The target is a DUF1819 domain-containing protein from Halanaerobiales.

Target sequence: MKGFDRPLKPEWVYEMIQRLEVGDKLSEHKEELDEVLKELTGKTGKRKVRTVIGRYFLKDLDKPRQRSVQDSLIFRLIKEQQLDEVKPVMLFNLLVKAPILQYFSEQLFNLYERQQEINAAFLRKKAYQRIGERDIARRSLRNFLSTLTDFGILQQQDRKIFIWNKRLIVNEENFINFLKLYSKFYLKSPQISLNDLPEYLLFYFDLPNVREIAQKYNNVHWDYTRRLQAAIVTLY

Starting nanobody, numbered sequentially along the chain: QLQLVESGGGLVQAGGSLRLSCTASGSALTIGWFRQGPGKEREFVAVISTLFDRTYYVDSVKGRFTISRDNAKNTLYLQMNSLKSEDTAVYYCAAVGYSNVLKLYWGKGTRVTVSS

The two are predicted to dock like this:
Amino acid sequence: MKGFDRPLKPEWVYEMIQRLEVGDKLSEHKEELDEVLKELTGKTGKRKVRTVIGRYFLKDLDKPRQRSVQDSLIFRLIKEQQLDEVKPVMLFNLLVKAPILQYFSEQLFNLYERQQEINAAFLRKKAYQRIGERDIARRSLRNFLSTLTDFGILQQQDRKIFIWNKRLIVNEENFINFLKLYSKFYLKSPQISLNDLPEYLLFYFDLPNVREIAQKYNNVHWDYTRRLQAAIVTLY
Amino acid sequence: QLQLVESGGGLVQAGGSLRLSCTASGSALTIGWFRQGPGKEREFVAVISTLFDRTYYVDSVKGRFTISRDNAKNTLYLQMNSLKSEDTAVYYCAAVGYSNVLKLYWGKGTRVTVSS
């Protein structure tokens, strides 16, 4: 399981993308991108953040040697929307693309109600047991919790204790984008059973009415099939 | 603003064939065909999925209609074979752009009349 090597701030992702265009070679923009990261003191830290942002927001996951900005849904959305509007989509893009973040999200979902404090030491012990690589588990969990804090999902109370903030509001347009990202990167299938949406990836968000959206955009974004107990969209 | 222009409509005998074309002014996320028959609501006909490069058809046209595209020309095609009188309609090209996925762009339509 690939680790999550650096925490991300949504402002870093947003500001980097404003300085880039599709087809740009990332090596030719290092100074501009490092200016976005000027709060980091070391070259290694900046490079690792650029690498993580590049992997999840700028490149094709299936083409790790890609050197240029790919034309993608997430790149276009961040280019065109305001930060606060697109922030939920940024986070969901990370979640569907990173299996280790899916694992940590599942642990949070299963272990904690929203009124409970989150104990990072307990989560680290469980992550070590699952991942089997102590340094990867510790760093990835720390970076995950820090990223959720920077996205506004959590608030850090002390070194090991986090509490829940309000869910991020997802508008109708961006819920359609959630389904496209989920289909492409998590399911890897155009067919989504709406009854089987992964609550452990979605519980960070305040979503619009799923059945109303499915019906409203039938034959626009998908073919919507509703039968007794099944509600299925087949994305176009 | 994405602009869509259809062509290829006309009068054809039942059992005949027509090929419709739609030229887009730019790239679209999803592009397909709808039709509206006399006194009827506009209905879905066919679409090409950009997520998985798959085609989808309404049941009434499966096996008779084929949707395809030429990305170099930003052109979508609908090959209509074994035409029936119930295929008589105005055929509309429709697309979703990148910037606002809630907005569906429409062409002005091309008229297909199938005579018996």
């Amino acid at each position: 399981m690939k680790g999550f090597d650096r925490p991300l701030k949504p402002e870093w992702v947003y500001e980097m993308i404003q300085r880039l265009e599709v087809g740009d070679k990332l090596s030719e923009h290092k100074e501009e991108l490092d200016e976005v990261l000027k709060e980091l003191t070391g070259k290694t830290g900046k490079r690792k953040v650029r690498t993580v942002i590049g992997r999840y927001f700028l490149k094709d996951l299936d083409k790790p040697r890609q050197r240029s900005v790919q034309d993608s849904l997430i790149f276009r959305l961040i280019k065109e929307q305001q930060l606060d509007e697109v922030k939920p989509v940024m986070l969901f893009n990370l979640l569907v693309k990173a299996p280790i973040l899916q694992y940590f999200s599942e642990q949070l979902f299963n272990l904690y109600e929203r009124q409970q404090e989150i104990n990072a030491a307990f989560l680290r012990k469980k992550a070590y047991q699952r991942i089997g690589e102590r340094d990867i588990a510790r760093r990835s969990l720390r970076n995950f919790l820090s990223t959720l804090t920077d996205f506004g999902i959590l608030q850090q109370q002390d070194r090991k204790i986090f509490i829940w903030n309000k869910r991020l509001i997802v508008n109708e347009e961006n819920f359609i984008n959630f389904l496209k990202l989920y289909s492409k990167f998590y399911l890897k299938s155009p067919q989504i059973s709406l009854n089987d949406l992964p609550e452990y990836l979605l519980f960070y968000f305040d979503l619009p009415n799923v059945r109303e959206i499915a019906q409203k955009y039938n034959n626009v974004h998908w073919d919507y099939t509703r039968r007794l107990q099944a509600a299925i969209v087949t994305l176009y | 603003q994405l602009q869509l222009v259809e062509s290829g409509g006309g009068l054809v005998q039942a059992g005949g064939s027509l090929r419709l074309s739609c030229t887009a002014s730019g790239s679209a996320l999803t592009i397909g065909w709808f039709r509206q028959g006399p006194g009827k609501e506009r209905e879905f006909v066919a679409v090409i999925s950009t997520l998985f490069d798959r085609t989808y058809y309404v049941d009434s046209v499966k096996g008779r209609f084929t949707i395809s595209r030429d990305n170099a020309k930003n052109t979508l095609y609908l090959q209509m074979n074994s035409l029936k009188s119930e295929d008589t309609a105005v055929y509309y090209c429709a697309a979703v752009g990148y910037s606002n996925v809630l907005k569906l762009y429409w062409g002005k339509g091309t008229r297909v009349t199938v005579s018996s």

All structures and outcomes here come from computation, not from experiment.

Q: The starting nanobody has no reliable placement on the target, so its residues have no assigned partners. What does S49K+L102V do for it?

A: It ranks worse. With a long cation at 49 and a shorter hydrophobe at 102, the placement is still uncertain, so contacts cannot say why. The start remains the parent sequence, the best design so far and the basis of the next trial.

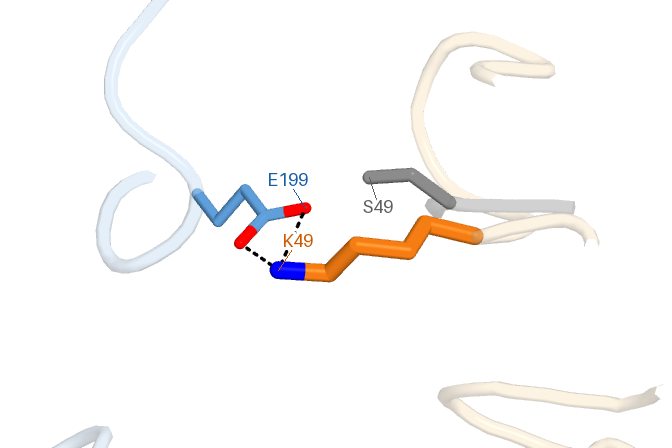
S49K near target E199, with the old binder laid onto the new pose, the old side chain gray, the new one orange and target residues blue. Only one of the repeated predictions is pictured each time, with dashes for its possible hydrogen bonds; the discussion ignores those that don't recur across predictions.

Q: What if binder L102 alone trades its hydrophobic side chain for a charged one, in L102R?

A: Predicted affinity falls. No dependable pose emerges to explain it, and L102 stays.

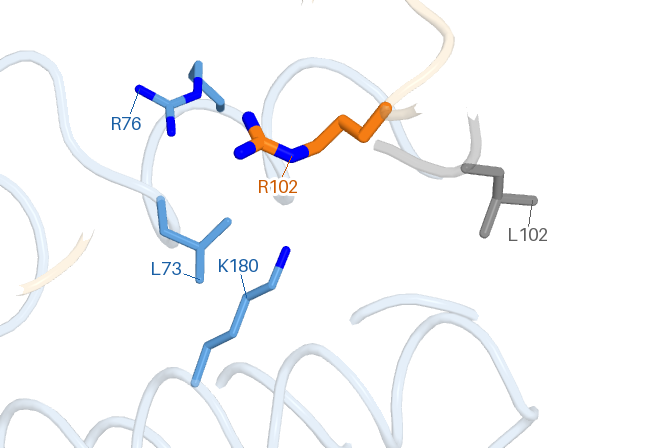
L102R near target L73, R76 and K180, with the old binder laid onto the new pose.

Q: Y98G+N100Y removes an aromatic ring from the binder's CDR3 loop and adds one two positions along. How does that fare?

A: The pair is computed to be unfavorable and is dropped. Glycine may loosen the loop, but with the placement unresolved, that is conjecture.

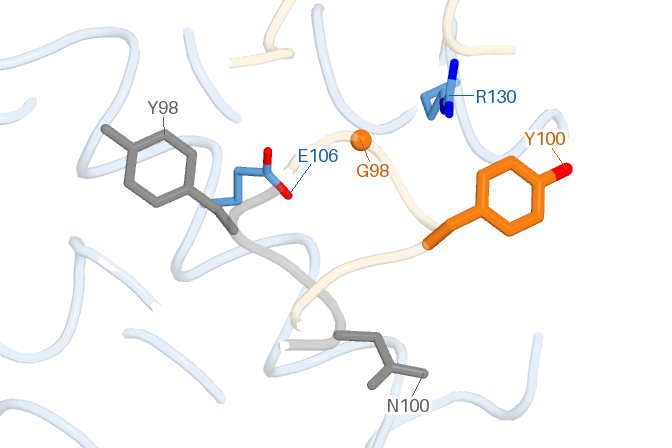
Y98G+N100Y near target E106 and R130, with the old binder laid onto the new pose.

Q: How about V96A+L104W, which shrinks one hydrophobic side chain and enlarges another?

A: This trial ranks lower, again without a trustworthy pose to interpret. Neither substitution is kept.

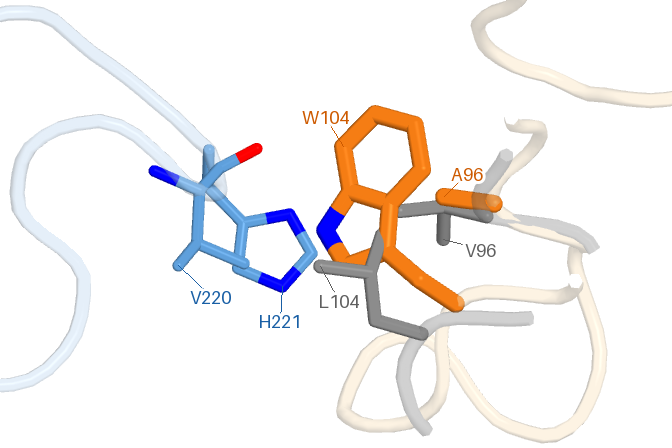
V96A+L104W near target V220 and H221.

Q: What happens when Y98R replaces the ring with a flexible, positively charged side chain?

A: It is predicted to impair binding. The nanobody's position remains unclear, as does the cause, and Y98 stays.

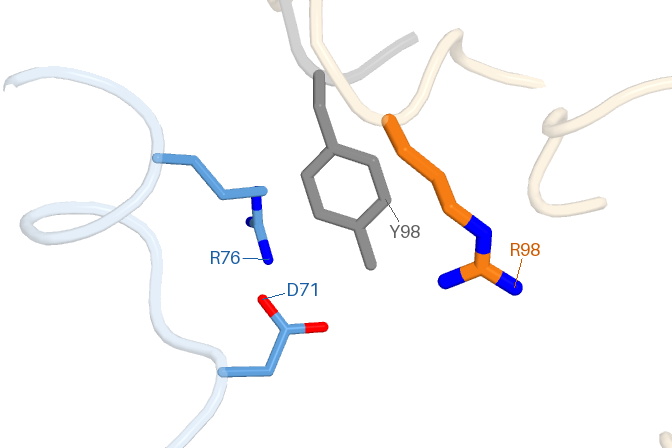
Y98R near target D71 and R76.

Q: T30N, in the binder's CDR1 loop, exchanges a branched, hydroxyl-bearing side chain for an amide. What follows?

A: The design ranks better and becomes the parent sequence. It now has a credible pose, in which N30 hydrogen-bonds to the backbone of target V220, a loop residue. Asparagine's polar group reaches farther than threonine's, which may bring that backbone within range and help anchor the nanobody.

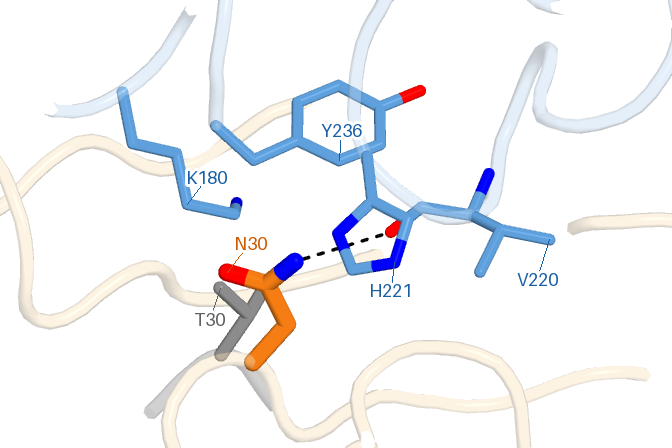
T30N with target K180, V220, H221 and Y236.

Q: Binder F52, in CDR2, rests against target S183, S189 and P190, while binder L104 lies on target V220. What does F52W+L104D do?

A: It ranks far worse and is discarded. The pose is no longer reliable. Tryptophan may be too bulky for the space phenylalanine fills, or aspartate's charge may be costly beside a nonpolar valine; the trial cannot separate the two.

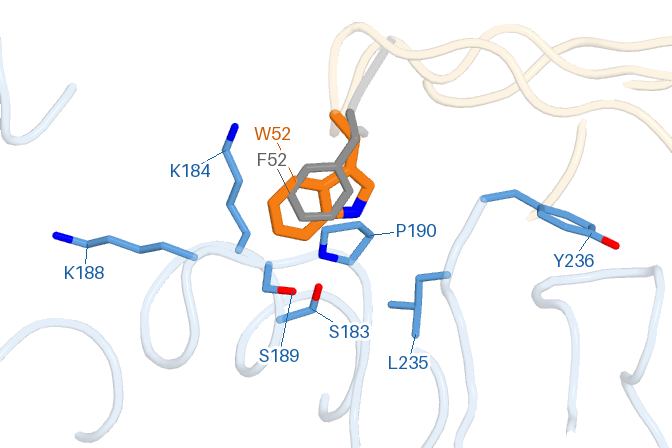
F52W with target residues including S183, S189 and P190.

Q: In the parent sequence, binder Y98 lies against R76 on a target helix. What comes of Y98W?

A: Predicted affinity rises, and W98 is carried forward. It keeps the contact with target R76 and adds L73, about a helical turn away, probably because the broader ring can cover both side chains. Elsewhere, binder F52 gains contact with target L235 and leaves S189.

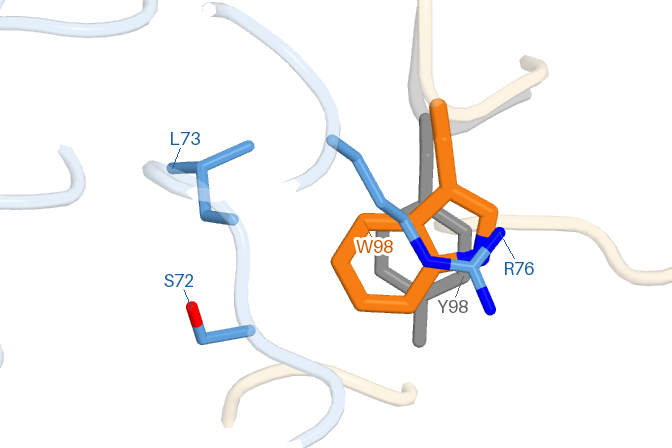
Y98W with target S72, L73 and R76.

Q: Binder L51 sits against target K180 and K184, and its backbone hydrogen-bonds to K184. Binder L104 now only grazes target V220. How does L51I+L104F compare?

A: It ranks far lower, so both leucines stay. The variant cannot be placed with confidence. Isoleucine branches close to the backbone and might disturb that hydrogen bond, or phenylalanine might crowd target V220.

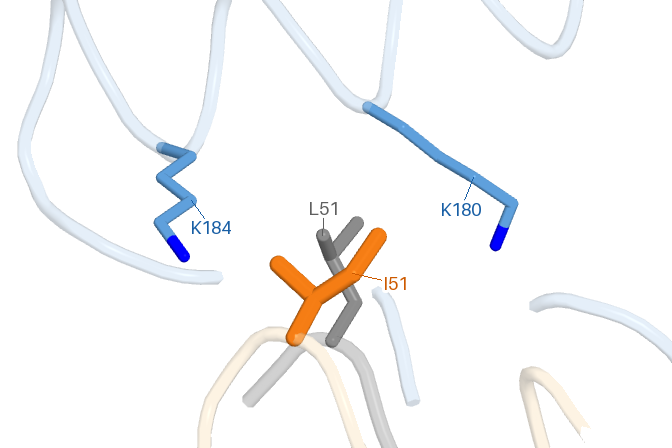
L51I with target K180 and K184.

Q: Neither G97 nor K103 of the binder touches the target consistently. What is the effect of G97T+K103F?

A: The pair is computed to be favorable and joins the parent sequence. The new residues make no lasting target contact either, so contacts do not explain the gain. An effect on the shape or stiffness of CDR3 is one possibility.

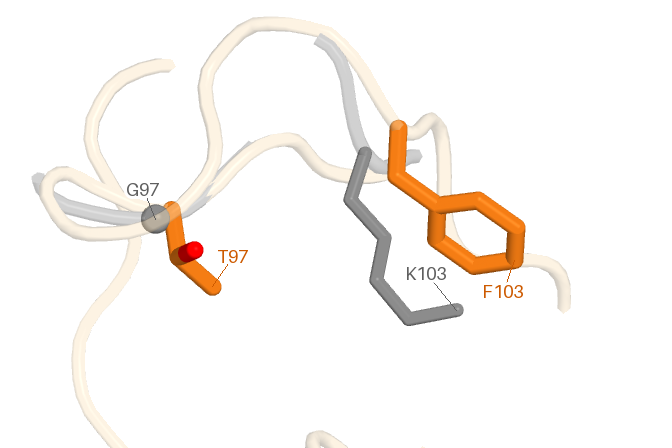
G97T+K103F, with no target residue close enough to be drawn.

Q: Binder L29 leans on target K180, and binder S99 just brushes target E80 and E173. Where does L29N+S99T land?

A: Predicted affinity falls sharply, and the parent sequence is unchanged. The placement becomes uncertain. A polar amide at 29 may remove hydrophobic support for the loop carrying N30, although the added methyl group at 99 could also contribute.

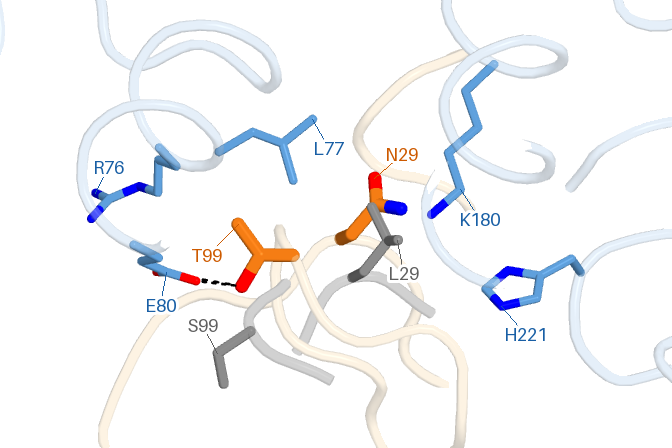
L29N+S99T with target R76, L77, E80, K180 and H221.

Q: L51Y+S99V changes the leucine beside target K180 and K184, and the serine near target E80 and E173. What is the result?

A: It ranks higher and becomes the parent sequence. Y51 keeps contact with both target lysines and also reaches target L73, though the backbone hydrogen bond is no longer seen. V99 still only skims the glutamates. An aromatic ring suits the nonpolar stems of lysines and a neighboring leucine, making Y51 a plausible contributor, but neither substitution is tested alone. Binder L29 loses its contact with target K180, which suggests that this contact is dispensable.

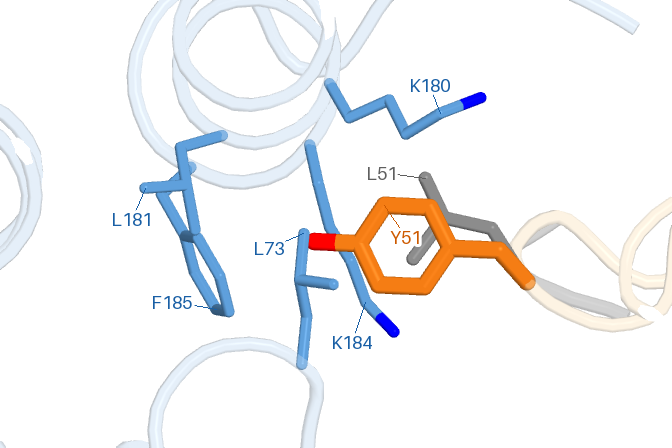
L51Y with target L73, K180, L181, K184 and F185.

Q: Binder N30 hydrogen-bonds to the backbone of target V220, and binder V47 meets target Y236. What does N30I+V47F bring?

A: It is predicted to impair binding severely and is not kept. No convincing pose remains. Isoleucine's side chain cannot form the hydrogen bond, which fits the earlier gain from T30N, but a large ring at 47 could also collide with target Y236.

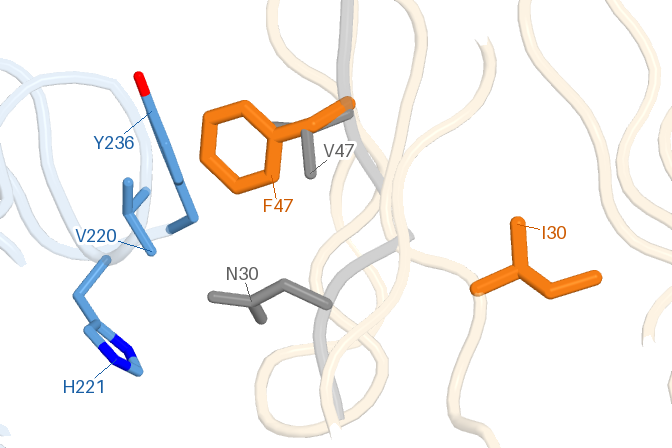
N30I+V47F with target V220, H221 and Y236, the variant laid onto the earlier design's pose.

Q: Binder R54 lies along target P190 and hydrogen-bonds to the backbone of target L235. How does R54H fare?

A: It ranks far worse, and R54 stays. Histidine still touches P190 but loses the bond to L235, probably because it is too short. Binder L29 regains contact with target K180, and binder Y51 forms a hydrogen bond to that lysine's backbone, but these apparently do not compensate.

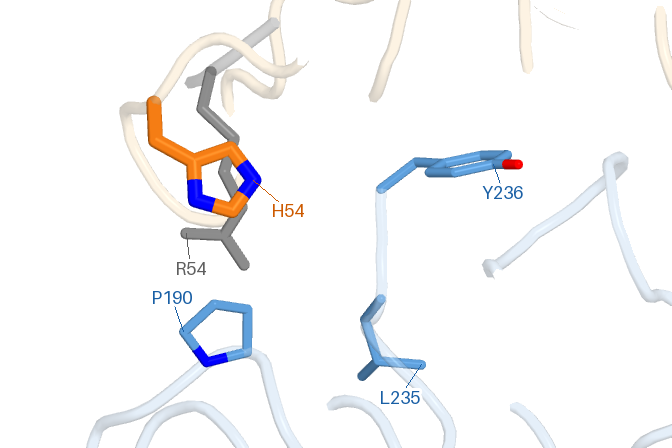
R54H with target P190, L235 and Y236.

Q: Binder W98 spans target L73 and R76. What happens with the smaller, aliphatic side chain of W98L?

A: The substitution is computed to be strongly unfavorable, so W98 is retained. Leucine touches target R76 but misses L73. Tyrosine has the same limitation, suggesting that tryptophan's advantage lies in reaching both.

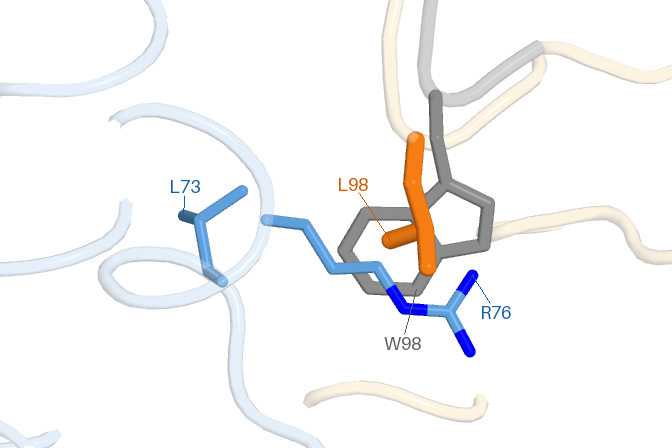
W98L with target L73 and R76.

The best design overall carries T30N+L51Y+G97T+Y98W+S99V+K103F. It ranks far better than the start, and its interface is predicted with moderate confidence.

Final sequence: QLQLVESGGGLVQAGGSLRLSCTASGSALNIGWFRQGPGKEREFVAVISTYFDRTYYVDSVKGRFTISRDNAKNTLYLQMNSLKSEDTAVYYCAAVTWVNVLFLYWGKGTRVTVSS

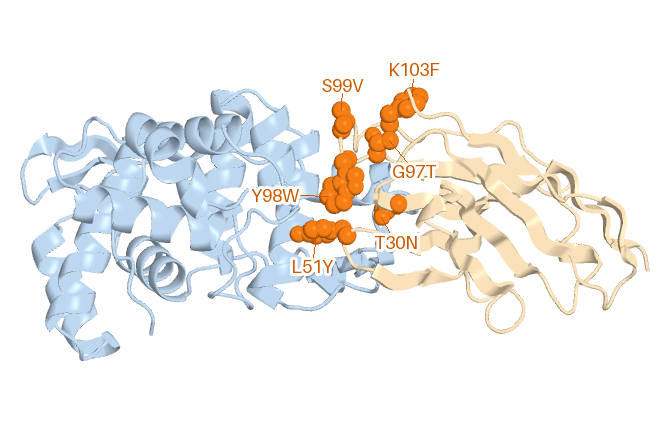
The whole final complex, with the target pale blue, the binder pale orange and the side chains that differ from the start as orange spheres.

What, then, does this target want from a binder? The predictions most directly favor an amide at binder position 30 for the backbone of target V220, a long hydrogen-bond donor such as arginine at 54 for the backbone of target L235, and tryptophan at 98 across target L73 and R76. They also favor Y51 against target L73, K180 and K184, along with binder T97, V99 and F103, though only on the evidence of paired substitutions.

Retained residues carry the rest of the modelled interface. Binder F52 fits between the target's K180 to K184 helical stretch and L235 and Y236. Binder F44, V47, S49 and Y56 also gather around target Y236, while binder V101 and L102 supply nonpolar contact around target E173.

The predictions argue against histidine at 54 and leucine at 98. They also disfavor the pairs that enlarge V47 or F52, make L29 polar, make N30 nonpolar, or replace L104, although the responsible substitution in each pair remains uncertain.